The target was an Hpt domain-containing protein from Gammaproteobacteria.

Target sequence: MIEAEDAVNYDALGALRSVLGLEFADLIRDFNEQMATGLARMEFALAQQDSARIRSIAHTLKGSALSLHCKPLADCCARVERGADQLAVGNEGSLLEDLRDSVRATVRAIDDWIG

Starting nanobody, numbered sequentially along its chain: QVQLVESGGSLVQPGGSLRLSCAASGRTSSIEAMGWFRQAPGKEREFVAAISRDGDSTNYADSAKGRFTLSRDNTKNTVYLQMNSLKPDDTAVYYCAASDLAFLTRLASLYDYWGQGTQVTVSS

Structure prediction before any mutation:
């Protein structure tokens, strides 16, 4: 069972913040930009039925999510990566919407945690 | 262990172009991101651009957007930085960097492997 409060491992993210200090804000900015750009590029790749590009983008977003200890988002990216061929032919349509929802929830959770 | 070797640094006139390359060797299967940083004398190392393993995702510093293009060849072990419209402010040692993380971050501390650098000089 995935609980809403588990979108981010806050202890791990806090440890990362302690290590990075002032640079932590830049990392979060990079993360947010990569998520937004990745979703937009994935939508374009879907419109082009380009499963290889969908898979490649999902792989990169998964890595970013893991780097910030956002396991539910990483799992969602993994499902999109595995399902890229089906998405490209118009099946599994909920996977992309699930990814959008997970990105929004994760970005909001981090933003709320930062304060 | 991963080795990164830059090449292509040279002296060019303002407005000129230059192409840098970075070849990765060794245990390269774990590399998920490659990129370029630069350091001018007396300044901190500055992010230039990064590209994903498959070449489908990129991140550019504001100073590079529109002038520099980062690309990979058909092999997954070499990246290129095409630099156009070069300015004296682009004078720096350019370093190739690589990470096991699929995160195209500007933070130098998150890159695991570094080349020795190649000098780019844009004469006024």

All structures and binding outcomes here were predicted by computation, not measured.

The first variant carried S109D, at a CDR3 serine that grazed target L20 and E23. With this substitution, the binder ended up binding far worse in the prediction, and the starting design remained the reference. No reliable pose emerged, but repulsion between the new carboxylate and target E23 was a plausible cause.

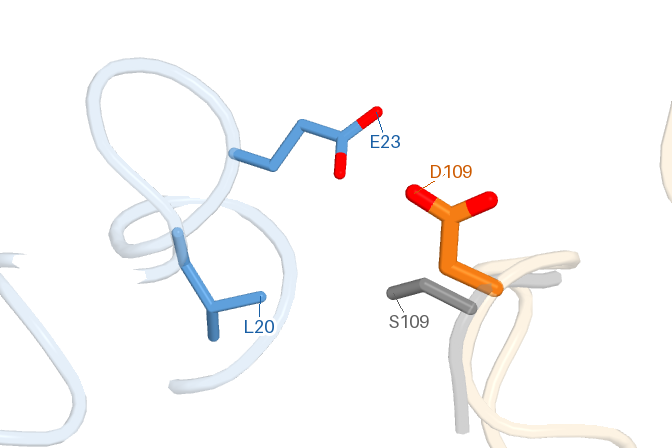
S109D near target L20 and E23, with the old side chain gray, the new one orange and target residues blue. Throughout, dashed lines are the polar contacts of just the one model drawn; a bond that most other predictions lack is treated as absent in the text.

D54K replaced a CDR2 aspartate that lay against target S56 and hydrogen-bonded to it. Benchmarked against the reference, the variant ranked far lower for predicted binding. It could not be placed with confidence; a long, cationic lysine was probably a poor substitute for a short hydrogen-bond acceptor.

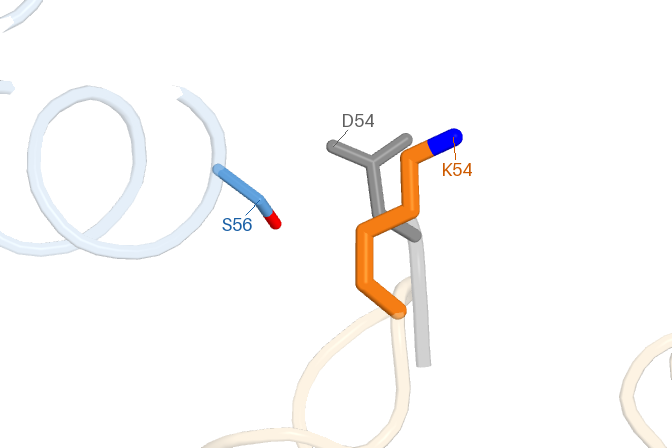
D54K beside target S56.

D54N exchanged the same partner of target S56 for its amide. This appeared to compromise modelled binding severely. The pose was again uncertain, but since asparagine nearly preserves the shape of aspartate, the carboxylate itself seemed to matter.

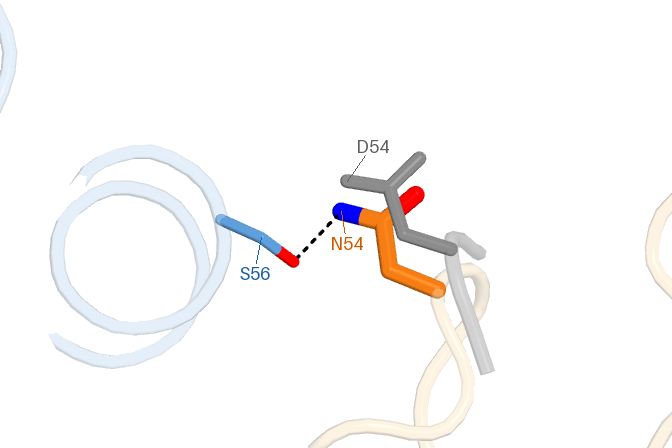
D54N beside target S56.

D56T+S57R altered two CDR2 neighbours. Binder D56 had a salt bridge to target R53, a hydrogen bond to target S56 and a backbone hydrogen bond to target R41, which binder S57 also bonded. The pair appeared highly detrimental to predicted binding and gave no dependable pose. Removing an acid and adding a base near two target arginines may have been responsible.

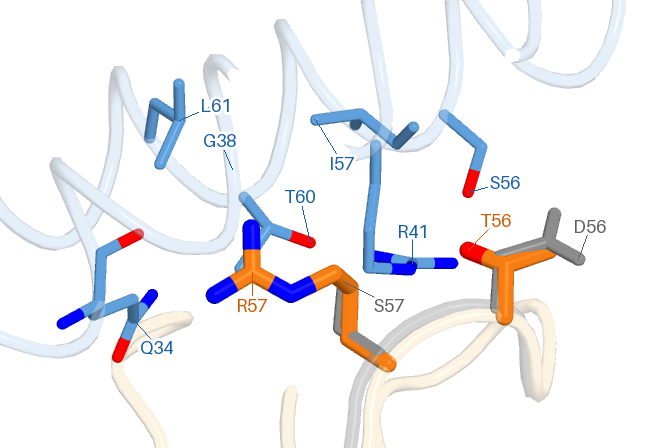
D56T+S57R laid onto the earlier design's pose, with target residues including R41, S56 and T60.

F103L shrank a CDR3 residue whose ring rested on target L27, D30, F31, Q34 and S64. Its introduction gave tighter predicted binding, and the variant became the reference. The leucine lay against target S64 and S67, binder L110 reached target L27, and binder R106 lost its salt bridge to target E33. A smaller hydrophobic group may have let the loop settle better against the helices.

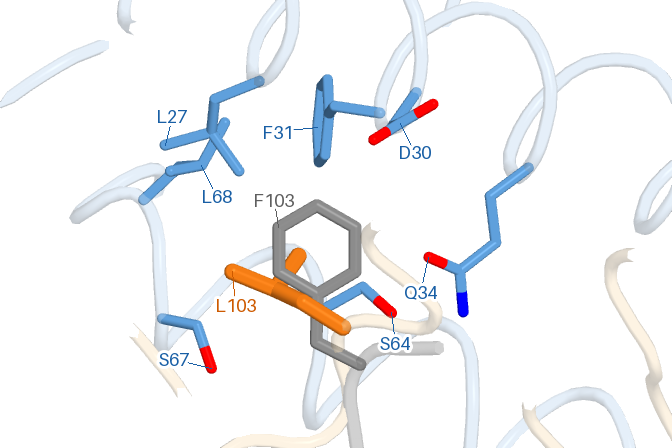
F103L among target L27, D30, F31, Q34, S64, S67 and L68.

S57P replaced a serine that now only brushed target R41 and T60. The binder ended up with far worse computed binding. The proline grazed target T37, while binder D56 lost its hydrogen bond to target S56 and gained packing and a salt bridge with target R41. Proline restricts the backbone and lacks an amide hydrogen, so it may have distorted CDR2.

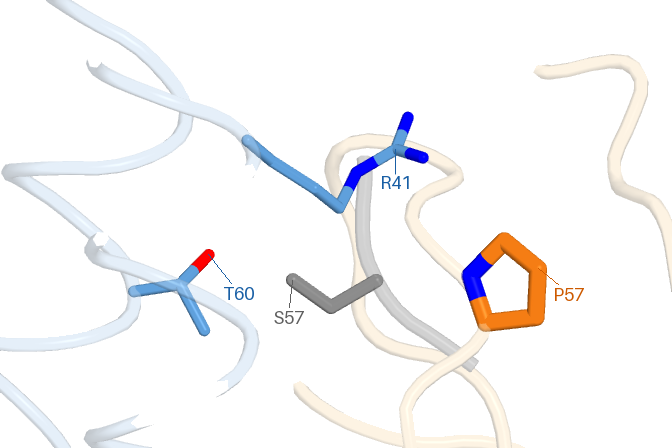
S57P near target R41 and T60.

R53N shortened the binder arginine that lay against target H59 and hydrogen-bonded to it. Against the reference, this variant ranked lower for predicted binding. The asparagine made no lasting contact, probably because it could not reach the histidine.

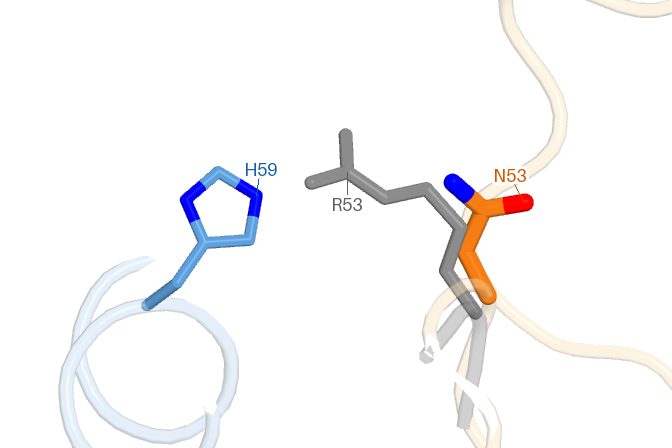
R53N beside target H59.

R53M+D56S changed that same partner of target H59 along with binder D56, which contacted target R41, S56 and I57. Together they appeared to compromise computed binding severely, leaving no trustworthy pose. Methionine lacks arginine's hydrogen-bond donors and serine lacks aspartate's charge, so either could have contributed.

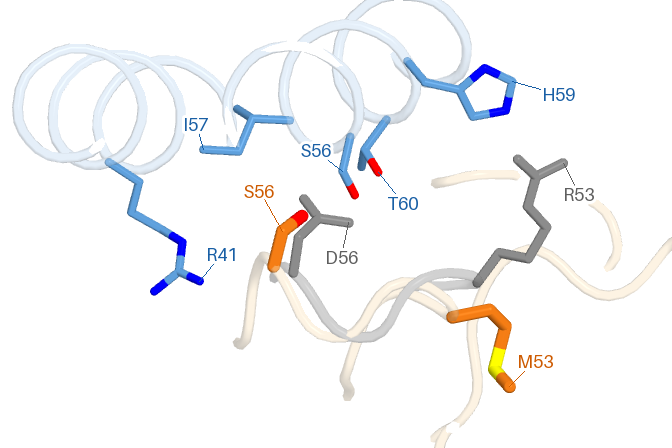
R53M+D56S with target R41, S56, I57, H59 and T60.

S57Q lengthened the serine lying loosely by target R41 and T60. It appeared beneficial to predicted binding and was carried forward. The glutamine lightly touched target Q34, T37, G38, R41, I57, T60 and L61, suggesting that a flexible, neutral side chain filled spare room between helices. Binder D56 lost its hydrogen bond to target S56 here too, so that loss alone was unlikely to explain the proline result.

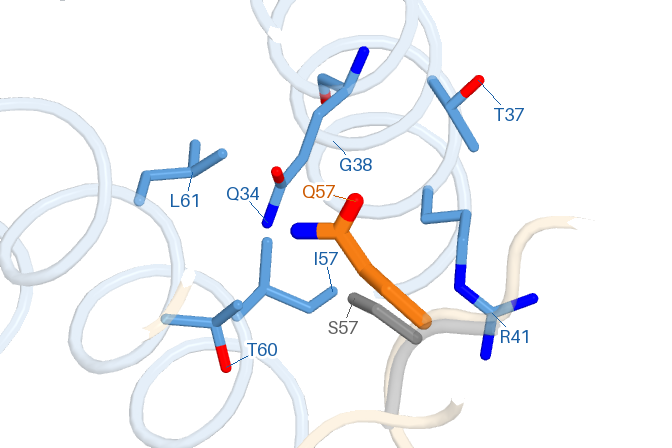
S57Q among target Q34, T37, G38, R41, I57, T60 and L61.

R106K+L107M made two conservative substitutions in CDR3. Binder R106 lay against target D26 and formed a salt bridge with D30, while binder L107 covered target L20, E23, D26 and L27. Introducing the pair gave much looser modelled binding. Lysine kept only the backbone hydrogen bond to target D30, and methionine lost target D26. Preserving charge and hydrophobicity was apparently not enough on this acidic helix, although the two effects were not separated.

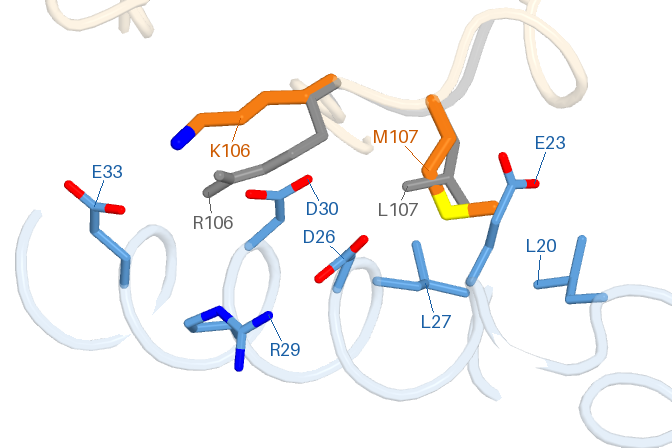
R106K+L107M with target residues including L20, E23, D26, L27 and D30.

L103F restored phenylalanine where leucine touched target S64 and S67. The binder ended up binding far worse in the model. The ring met target L27, D30, F31 and L68, and binder A102 gained a main-chain hydrogen bond with target S64. However, A102 lost its bond to target Q34, and binder S52 and T105 lost their packing against target T60 and D30, respectively. The bulkier ring seemed to fit at its neighbours' expense.

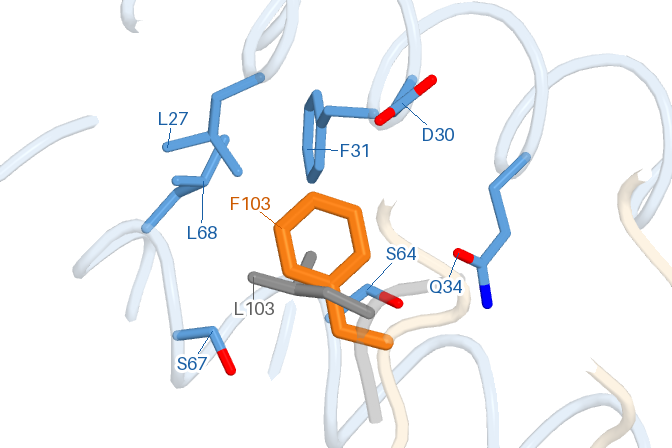
L103F with target residues including L27, D30, F31, S64 and L68.

G55N+R106G changed a CDR2 glycine with no persistent contact and the arginine paired with target D30. Compared with the reference, the variant ranked far lower for predicted binding. Binder N55 found no steady partner, and G106 retained only the backbone bond to target D30. Binder Q57 gained a bond to the backbone of target Q34, but contacts with target H59 and T60 were lost. Removal of the salt bridge was a likely contributor, though replacing the flexible G55 may also have strained CDR2.

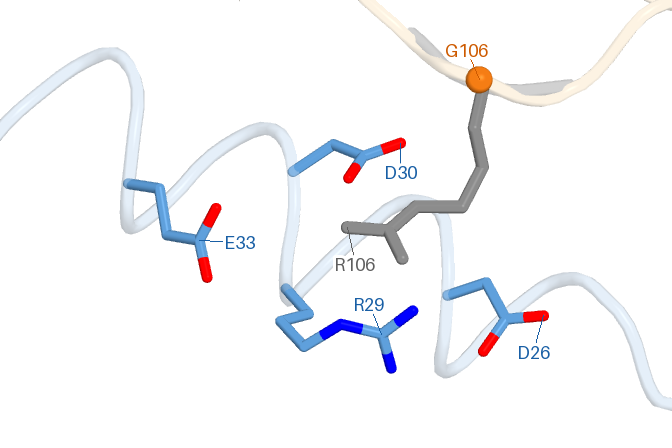
R106G with target D26, R29, D30 and E33.

T105H replaced a threonine that sat against target D30 and hydrogen-bonded to it. This appeared to compromise predicted binding greatly. Histidine touched target L27 and D30 without that bond. Among other rearrangements, binder L103 shifted toward target L27 and F31, and binder A102 lost its backbone bond to target S64. The site probably suited a small hydroxyl donor better than a ring.

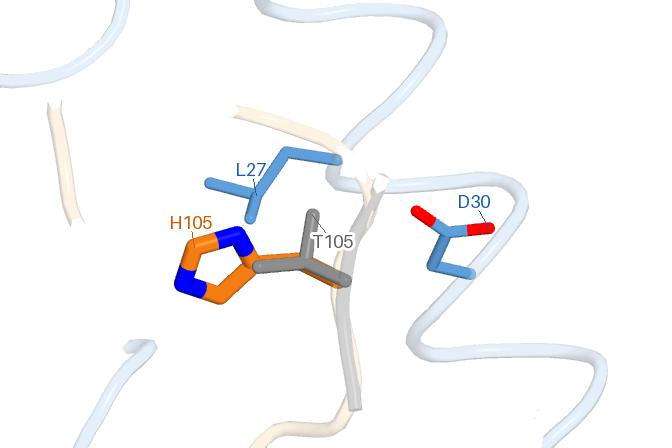
T105H beside target L27 and D30.

D56S+T105H removed the same threonine from target D30 and replaced binder D56, then hydrogen-bonded to target R41 and T60 and resting on S56 and I57. The combination appeared strongly detrimental to computed binding. No reliable pose was available to explain it, but both substitutions had already featured in unfavorable variants.

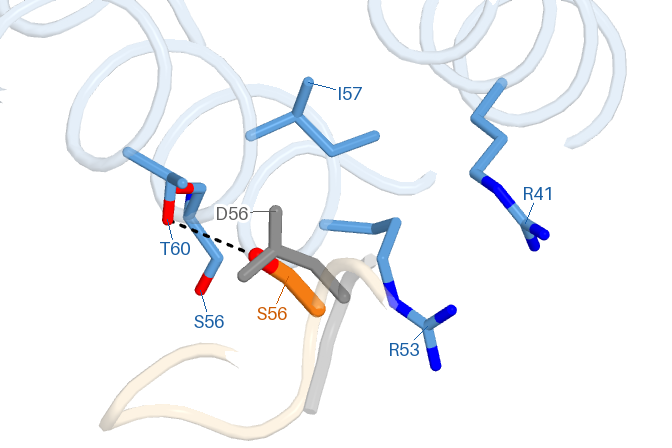
D56S with target R41, R53, S56, I57 and T60.

L101S+S109R replaced a leucine lying against target S67 and the serine that grazed target L20 and E23. Introducing them gave tighter predicted binding, and the variant became the reference. Binder S101 hydrogen-bonded to target S67, while binder R109 lay along target L20, bonded to the backbone of V19 and formed a salt bridge with E23. Binder L103 traded target S67 for L27 and F31, and binder A102 traded its bond to target S64 for packing against T60. Both new side chains plausibly complemented their partners, so neither could take sole credit.

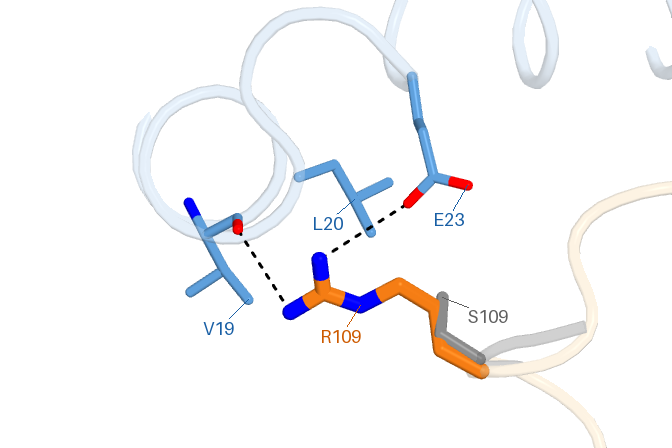
S109R beside target V19, L20 and E23.

L107A+R109D trimmed the leucine covering target L20, E23 and D26 and reversed the charge paired with target E23. The binder ended up with worse predicted binding. Alanine touched only target E23, and aspartate placed a like charge beside it, although binder A108 gained a backbone bond to that glutamate. Repulsion would agree with the S109D result, and lost hydrophobic cover may have added to it.

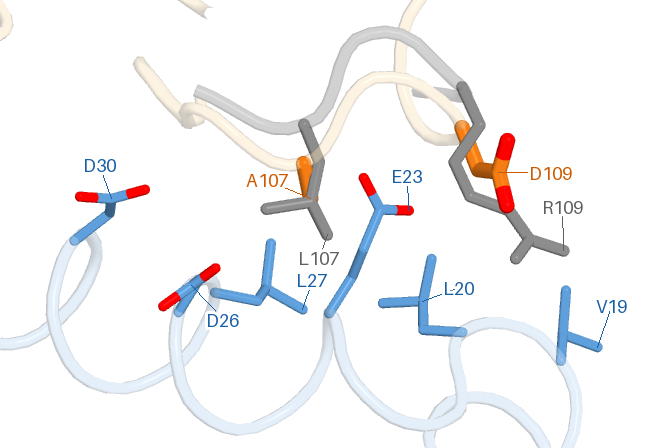
L107A+R109D with target V19, L20, E23, D26, L27 and D30.

The best design overall carried S57Q+L101S+F103L+S109R. It ranked far above the start for predicted binding, with a confidently modelled interface.

Final sequence: QVQLVESGGSLVQPGGSLRLSCAASGRTSSIEAMGWFRQAPGKEREFVAAISRDGDQTNYADSAKGRFTLSRDNTKNTVYLQMNSLKPDDTAVYYCAASDSALLTRLARLYDYWGQGTQVTVSS

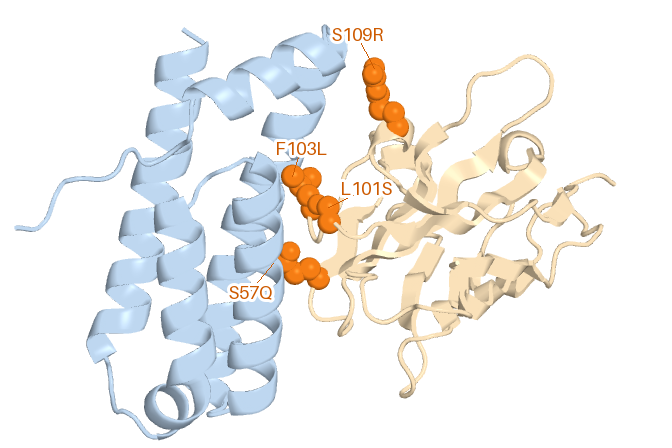
The final complex, with the target pale blue, the binder pale orange and side chains that differ from the start as orange spheres.

The predictions favored a binder whose CDR3 matched both the acids and the hydrophobic patches of the target's helices. Arginines at binder positions 106 and 109 paired with target D30 and E23, and small hydroxyl side chains at 105 and 101 bonded to target D30 and S67. Leucines at 103, 107 and 110 together covered target L20, L27, F31 and L68, while the loop backbone bonded to target Q34. In CDR2, the preferred residues were a long arginine at 53, joining CDR1 E32 at target H59, aspartates at 54 and 56 beside target S56, and a neutral glutamine at 57.

The predictions disfavored rings at binder positions 103 and 105, proline at 57, an acid at 109, asparagine at 53 and loss of the carboxylate at 54. They also argued against replacing binder D56, R106 or L107, although that evidence, like the support for S101 and R109, came only from paired substitutions.